# Designing a minibinder against a Streptomyces carrier domain-containing protein

The starting design was a helical minibinder of 92 residues that laid its first and third helices against a carrier domain-containing protein from Streptomyces.

Target sequence (possibly one domain of the protein): MSETAQNTEDLVLEQFRTYSGNGGMTATDDFFTAGGDSFTAVHASTAISALTGLDLAPSLLFAHRTARALAARIDDALPPGGTTEGTG

Starting design: NEEEEEDEELEIEILLEIIWILLRYSSGKISLSSSTIKSLLKKARIIRKRIEKKIEKIEKEDDDKELLKEYKKFKKDLDEVIKMLEEALKKQ

Computed backbone of the complex, before any changes:
């Protein structure tokens, strides 16, 4: 493992490569064009949520379809108090 | 007409949300009531009919193979979601 990486783009790109099945895709390649689909998008979003500690809805990946765009969106969201999971 | 692109974005968002719910349901993290499953199934079936009409139109015009491929891929995912919802409803 690399040291504690602060590069959100690299983290997202690794997940995009894993779940698209395209190890050669770049940070500017569209996840769905690279080989992703609706199910793999949900898996990728879940993995990225776990790695970043954010509760990312899978639709965010559809709105930000490249690793660069999604990473930028994640970095913008990092400081706040988080989302509610539900109220009991 | 003027709302068609907004409908497509909403339809994709709904499909992704249903898949997210189904993954958590099948892993045992949440439970779903029969009424919730029926509601999701109704939404998914409406979206499927719309996609089927769009595929039929593109095939009739025979001019945009990349778009056709994209809609068929979406329909394939939607068919699987509907199957999963139907199976979940039977377990109720």
């Amino acid at each position: 493992m690399s040291e504690t990486a602060q590069n959100t783009e690299d983290l997202v790109l690794e997940q995009f490569r894993t779940y698209s099945g395209n190890g050669g895709m770049t940070a500017t390649d569209d996840f769905f064009t690279a080989g992703g689909d609706s199910f793999t998008a949900v898996h990728a979003s879940t993995a990225i949520s776990a790695l970043t500690g954010l509760d990312l809805a899978p639709s965010l990946l559809f709105a930000h379809r490249t690793a660069r765009a999604l990473a930028a969106r994640i970095d913008d969201a990092l400081p706040p108090g988080g989302t509610t999971e539900g109220t009991g | 007409n003027e709302e068609e692109e907004e409908d497509e974005e909403l339809e994709i968002e709904i499909l992704l949300e249903i898949i997210w719910i189904l993954l958590r349901y099948s892993s045992g993290k949440i439970s779903l009531s029969s009424s919730t499953i029926k509601s999701l199934l109704k939404k998914a079936r409406i979206i499927r009919k719309r996609i089927e009409k769009k595929i039929e139109k593109i095939e009739k015009e025979d001019d945009d193979k990349e778009l056709l491929k994209e809609y068929k891929k979406f329909k394939k995912d939607l068919d699987e979601v509907i199957k999963m919802l139907e199976e979940a409803l039977k377990k109720q």

On binder helix 1, Ile12, Leu16, Ile19, Trp20 and Leu23 covered a largely nonpolar surface that included target Phe39, Val42, Pro58 and Phe62. On helix 3, Lys73 and Asp77 made hydrogen bonds to target Gly36 and Ser38, while Glu80, Val81 and Met84 gathered around target Phe39.

All structures and outcomes here were computed by a prediction model rather than measured, and real binding may differ. Residues belong to the binder unless marked as the target's.

## 1. Glu13→Ser/Leu16→Ile

Glu13 grazed target Ser59, and Leu16 sat against target Ser38, Pro58 and Ser59. Changing both gave a predicted loss, so the starting sequence remained the working design. The variant could not be placed confidently on the target. Isoleucine branches nearer the backbone and may have fitted leucine's space poorly, though either mutation could have been responsible.

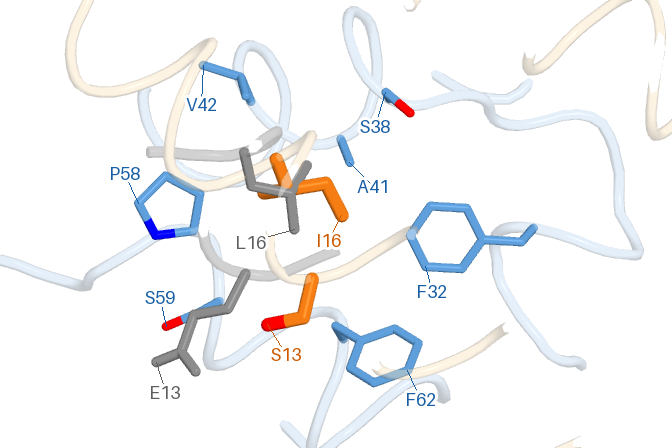
Leu16→Ile/Glu13→Ser near target Ser38, Pro58, Ser59 and Phe62, with old side chains gray, new ones orange and target residues blue. Only one of the repeated predictions is pictured each time, with dashes for its possible hydrogen bonds; the text follows the consensus of the predictions, so the two can differ.

## 2. Ile19→Met/Trp20→Leu

Ile19 contacted target Ser38, Phe39 and Val42, while Trp20 lay over target Val42, Ala57 and Pro58. The pair was predicted to weaken binding greatly. No reliable complex emerged. Reshaping adjacent side chains may have spoiled the fit around target Val42, even though both stayed nonpolar.

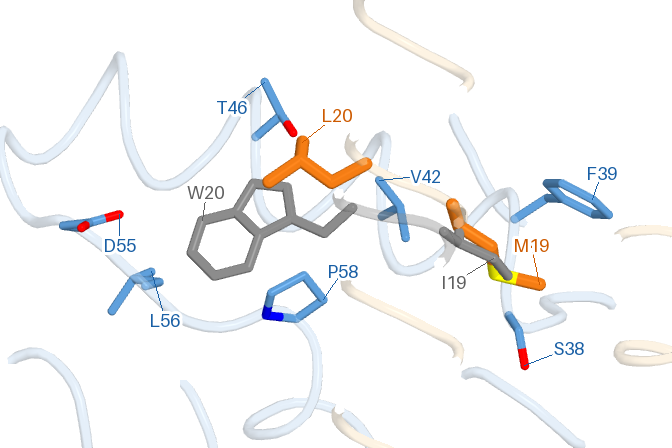
Trp20→Leu/Ile19→Met beside target Ser38, Phe39, Val42 and Pro58.

## 3. Lys73→Arg/Asp77→Tyr

Lys73 hydrogen-bonded to the backbone of target Gly36, and Asp77 to both the backbone and side chain of target Ser38. Their replacement was computed to be strongly unfavorable, and the binder's position became uncertain. A bulky tyrosine probably could not reproduce the bonds of a compact carboxylate, although arginine may also have contributed.

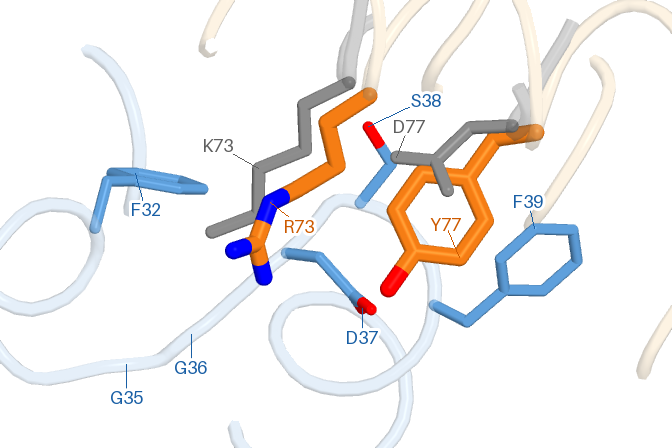
Asp77→Tyr/Lys73→Arg, overlaid on the earlier design's pose, near target Gly36, Asp37, Ser38 and Phe39.

## 4. Leu23→Met/Asp77→Ser

Leu23 rested on target Val42 and His43, and Asp77 touched target Phe39 besides bonding to target Ser38. A large predicted loss followed, with no dependable placement. Serine is small and polar, but may have lacked the reach and charge to stand in for aspartate. Methionine's share could not be separated.

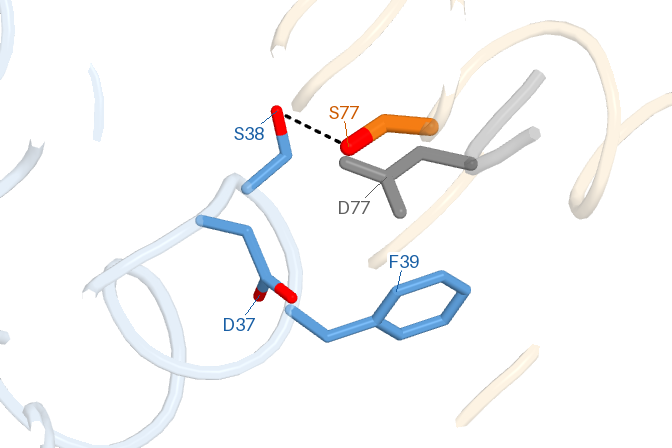
Asp77→Ser beside target Asp37, Ser38 and Phe39.

## 5. Leu23→Ile/Glu80→Arg

Leu23, on target Val42 and His43, was changed together with Glu80, which leaned on target Phe39. The result was a predicted gain, and this became the working design. Both new residues kept the same partners, while Lys73 lost its bond to target Gly36. Isoleucine may have fitted more snugly, or arginine may have suited the aromatic ring better, but the contacts did not settle it.

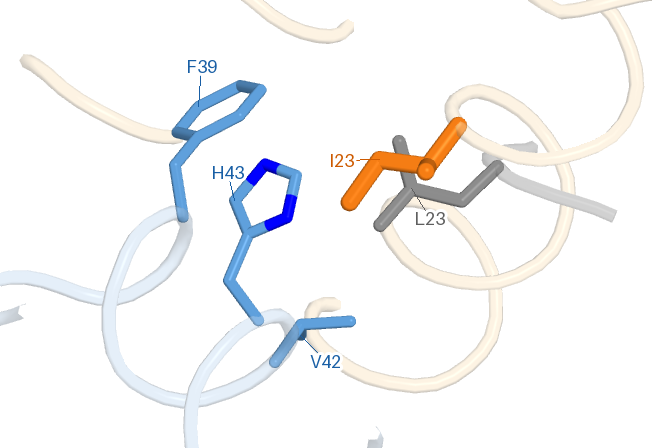
Leu23→Ile near target Phe39, Val42 and His43.

## 6. Glu70→Lys/Val81→Ala

On helix 3, Glu70 only brushed target Arg65, and Val81 pressed against target Phe39. Predicted binding was about unchanged, and the working design was kept. Lys70 found no lasting partner and Ala81 scarcely reached the ring, suggesting that valine's contact contributed little.

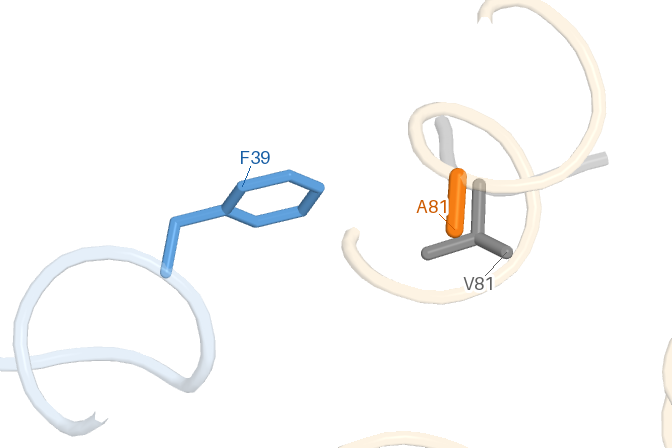
Val81→Ala next to target Phe39.

## 7. Ile23→Leu/Leu41→Ile

Ile23 lay against target Val42 and His43, whereas Leu41, on helix 2, had no stable target contact. This variant was predicted to weaken binding. The restored Leu23 met the same partners, and Ile41 stayed off the interface. Together with variant 5, this hinted at a preference for isoleucine at position 23, though neither variant isolated it.

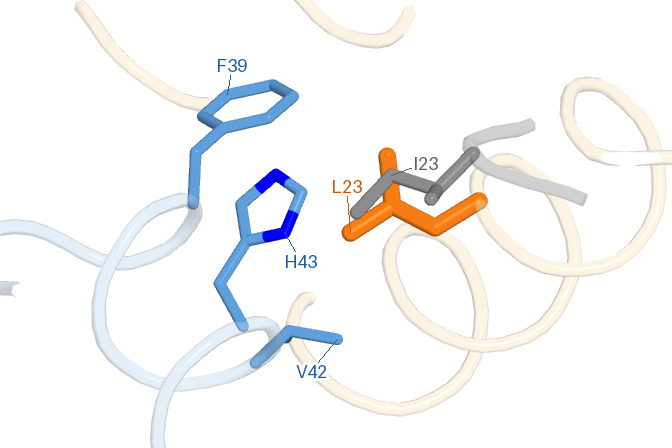
Ile23→Leu near target Phe39, Val42 and His43.

## 8. Glu13→Asn/Leu16→Asp

Glu13 lightly touched target Ser59, and Leu16 was now nestled among target Ser38, Pro58, Ser59 and Phe62. The predicted loss was large, and the model found no convincing arrangement. The likeliest cause was aspartate, since burying a charge against proline and phenylalanine strips it of water with little compensation.

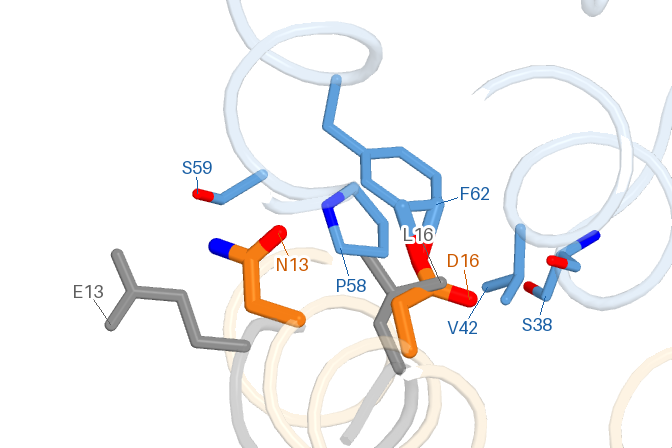
Leu16→Asp/Glu13→Asn among target Ser38, Pro58, Ser59 and Phe62.

## 9. Ile12→Leu/Ile23→Tyr

Ile12 contacted target Phe62, and Ile23 target Val42 and His43. The combination was computed to be highly unfavorable. Leu12 kept its partner and Tyr23 additionally reached target Thr46, but Leu16 lost touch with target Ser59. The larger ring may have nudged helix 1 out of its best seating.

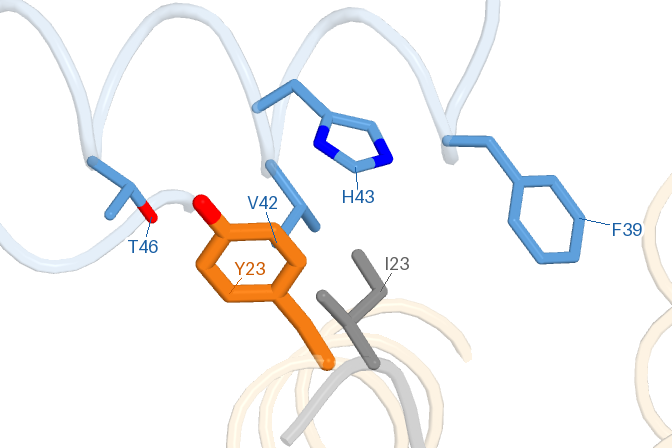
Ile23→Tyr beside target Phe39, Val42, His43 and Thr46.

## 10. Glu11→Ala/Leu78→Val

Neither Glu11 on helix 1 nor Leu78 on helix 3 consistently touched the target. Mutating them was predicted to strengthen binding, and both changes were carried forward. The new residues also stayed off the interface. However, Lys73 traded a backbone hydrogen bond with target Phe32 for one with target Gly36, and Phe74 came against target Phe62. A small resettling of the helices could explain this indirect effect.

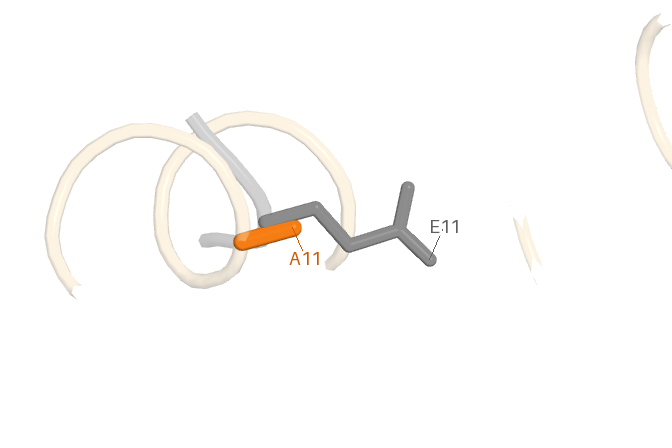
Glu11→Ala, with no target residue close enough to be drawn.

## 11. Ile19→Arg/Arg80→Met

Ile19 sat among target Ser38, Phe39 and Val42, and Arg80 lay against the same phenylalanine. These mutations brought a large predicted loss and left no trustworthy complex. A long, charged arginine was probably ill suited to the mostly nonpolar site at position 19, though removing Arg80 may have added to the cost.

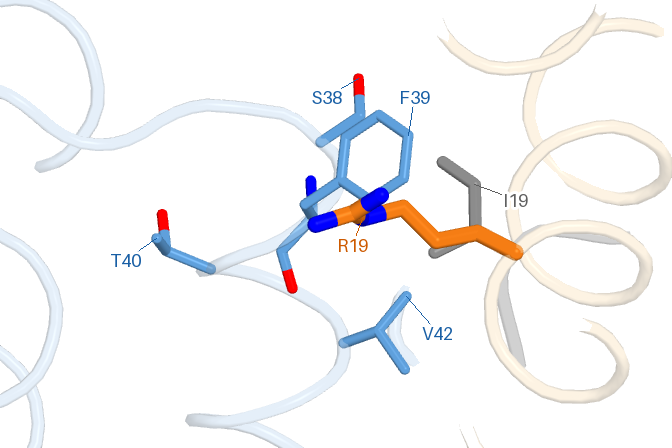
Ile19→Arg, overlaid on the earlier design's pose, near target Ser38, Phe39 and Val42.

## 12. Ile23→Tyr/Glu70→Ala

Ile23 still covered target Val42 and His43, and Glu70 by now formed a salt bridge with target Arg65. Binding was predicted to weaken sharply. Tyr23 held only target His43, the salt bridge disappeared, and Phe74 left target Phe62. Lys73 gained a bond to target Phe32, and Asp77 a contact with target Phe39. As tyrosine was shared with variant 9, excess bulk at position 23 was the simplest explanation.

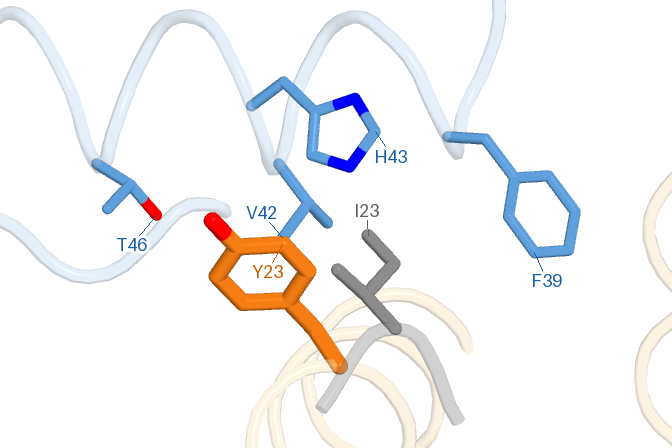
Ile23→Tyr near target Phe39, Val42, His43 and Thr46.

## 13. Asp77→Asn/Val81→Ala

Asp77 bonded to target Ser38 while lying near the like charge of target Asp37, and Val81 touched target Phe39. The variant was computed to be unfavorable. Asn77 kept the bond to the serine's side chain but lost the one to its backbone. Ala81 hardly met target Phe39, and Phe74 parted from target Phe62. Since Ala81 had been tolerated in variant 6, asparagine was the likelier cause: the backbone bond may have been worth more than relief from charge repulsion.

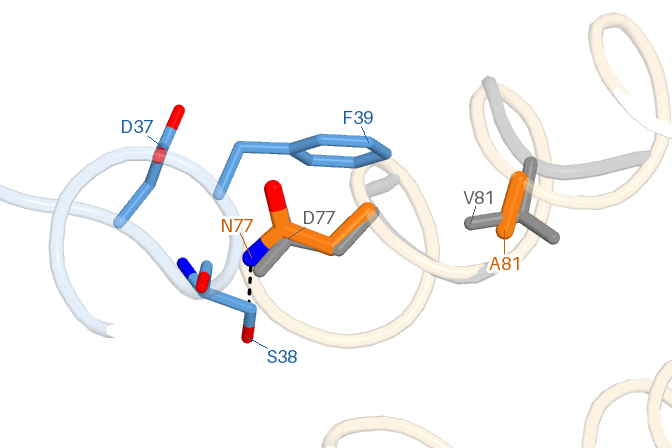
Asp77→Asn/Val81→Ala beside target Asp37, Ser38 and Phe39.

## 14. Glu70→Arg/Asp77→Trp

Glu70 was paired with target Arg65, and Asp77 with target Ser38. Replacing both produced a large predicted loss, with no well-defined binding position. Tryptophan was probably too large for this polar site and could not accept aspartate's hydrogen bonds, while Arg70 may have repelled target Arg65.

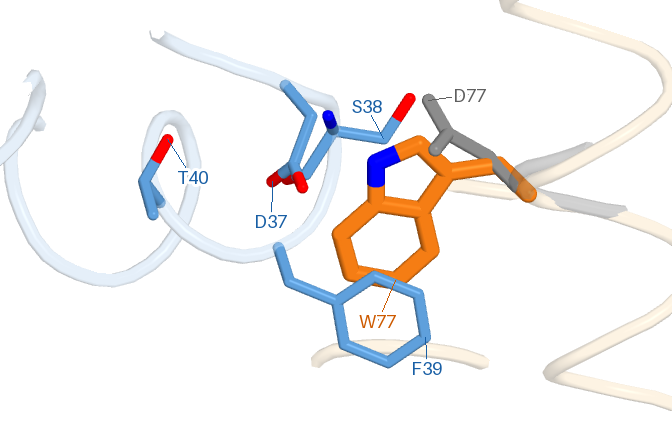
Asp77→Trp, overlaid on the earlier design's pose, near target Asp37, Ser38 and Phe39.

## 15. Trp20→Ala/Glu70→Leu

Trp20 at this stage rested only on target Val42, and Glu70 retained its salt bridge to target Arg65. The pair was computed to be favorable and entered the working design. Ala20 just skimmed target Val42 and Pro58, but Leu70 settled against target Phe32, Thr33 and Arg65, and Lys69 bonded to the backbone of target Thr33. Glu9 and Glu13 picked up target Phe62 and Ser59 respectively, both of which Leu16 gave up. Broader packing by helix 3 may have outweighed the salt bridge, and the smaller residue 20 may have let helix 1 shift.

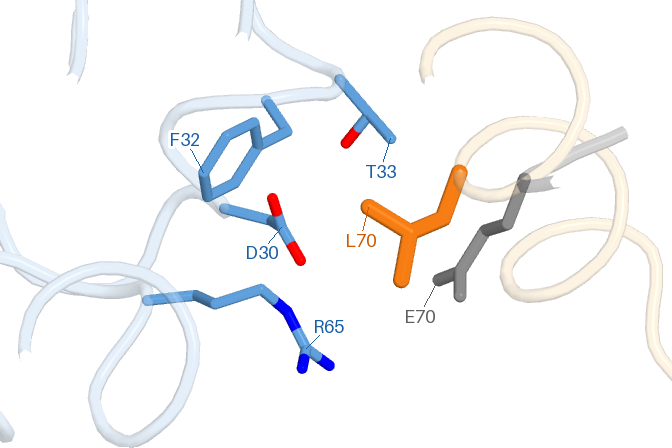
Glu70→Leu among target Asp30, Phe32, Thr33 and Arg65.

## 16. Glu9→Thr/Val81→Leu

Glu9 lay against target Phe62, and Val81 against target Phe39. The changes were computed to be roughly neutral and were not adopted. Thr9 kept its partner, Leu81 made only glancing contact, and Ala20 closed onto target Val42. Both mutated positions appeared to allow some variation.

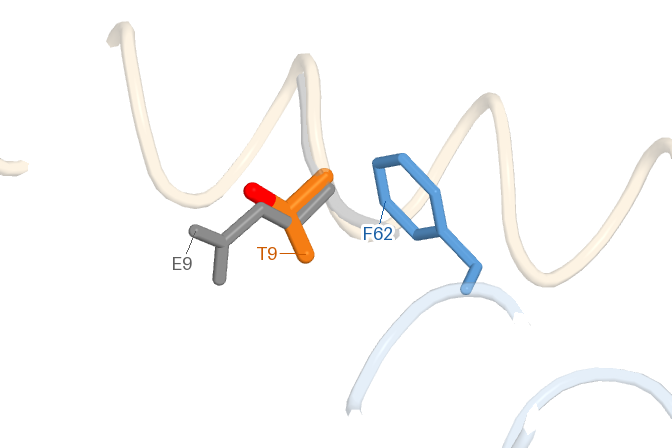
Glu9→Thr next to target Phe62.

## The final design and what the target wants

Variant 15 was the best overall, a large predicted gain over the start. It carried Glu11→Ala/Trp20→Ala/Leu23→Ile/Glu70→Leu/Leu78→Val/Glu80→Arg, and its interface was modelled with confidence.

Final design: NEEEEEDEELAIEILLEIIAILIRYSSGKISLSSSTIKSLLKKARIIRKRIEKKIEKIEKEDDDKELLKLYKKFKKDVDRVIKMLEEALKKQ

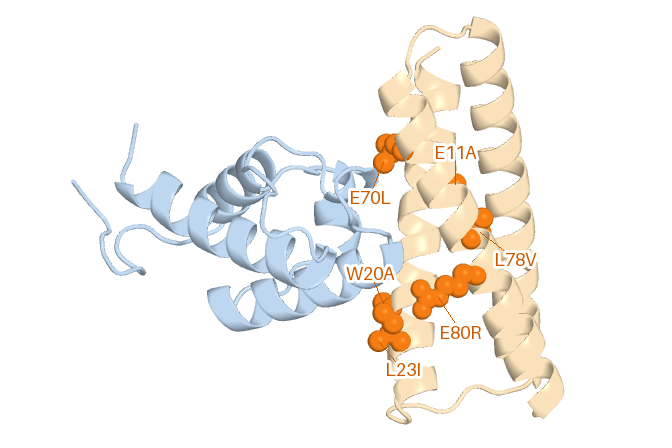
The whole final complex, with the target pale blue, the binder pale orange and side chains that differ from the start as orange spheres.

The predictions favored a row of medium-sized aliphatic side chains on helix 1: Ile12 on target Phe62, Leu16 on target Ser38 and Pro58, Ile19 on target Phe39 and Val42, and Ile23 on target Val42 and His43. Position 20 did not need a large aromatic ring.

On helix 3, they favored aspartate at 77, bonded to both the backbone and side chain of target Ser38. Every variant that replaced it was a predicted loss. The best design added nonpolar cover from Leu70 and Phe74 around target Phe32, bonds from Lys69 and Lys73 to the target backbone, and Arg80, Val81 and Met84 around target Phe39, with some latitude at 81.

Because mutations came in pairs, preferences at single positions remain inferences. Within that limit, the predictions argued against aspartate at 16, arginine at 19, tyrosine at 23, and trading the carboxylate at 77 for either a neutral polar group or a bulky ring.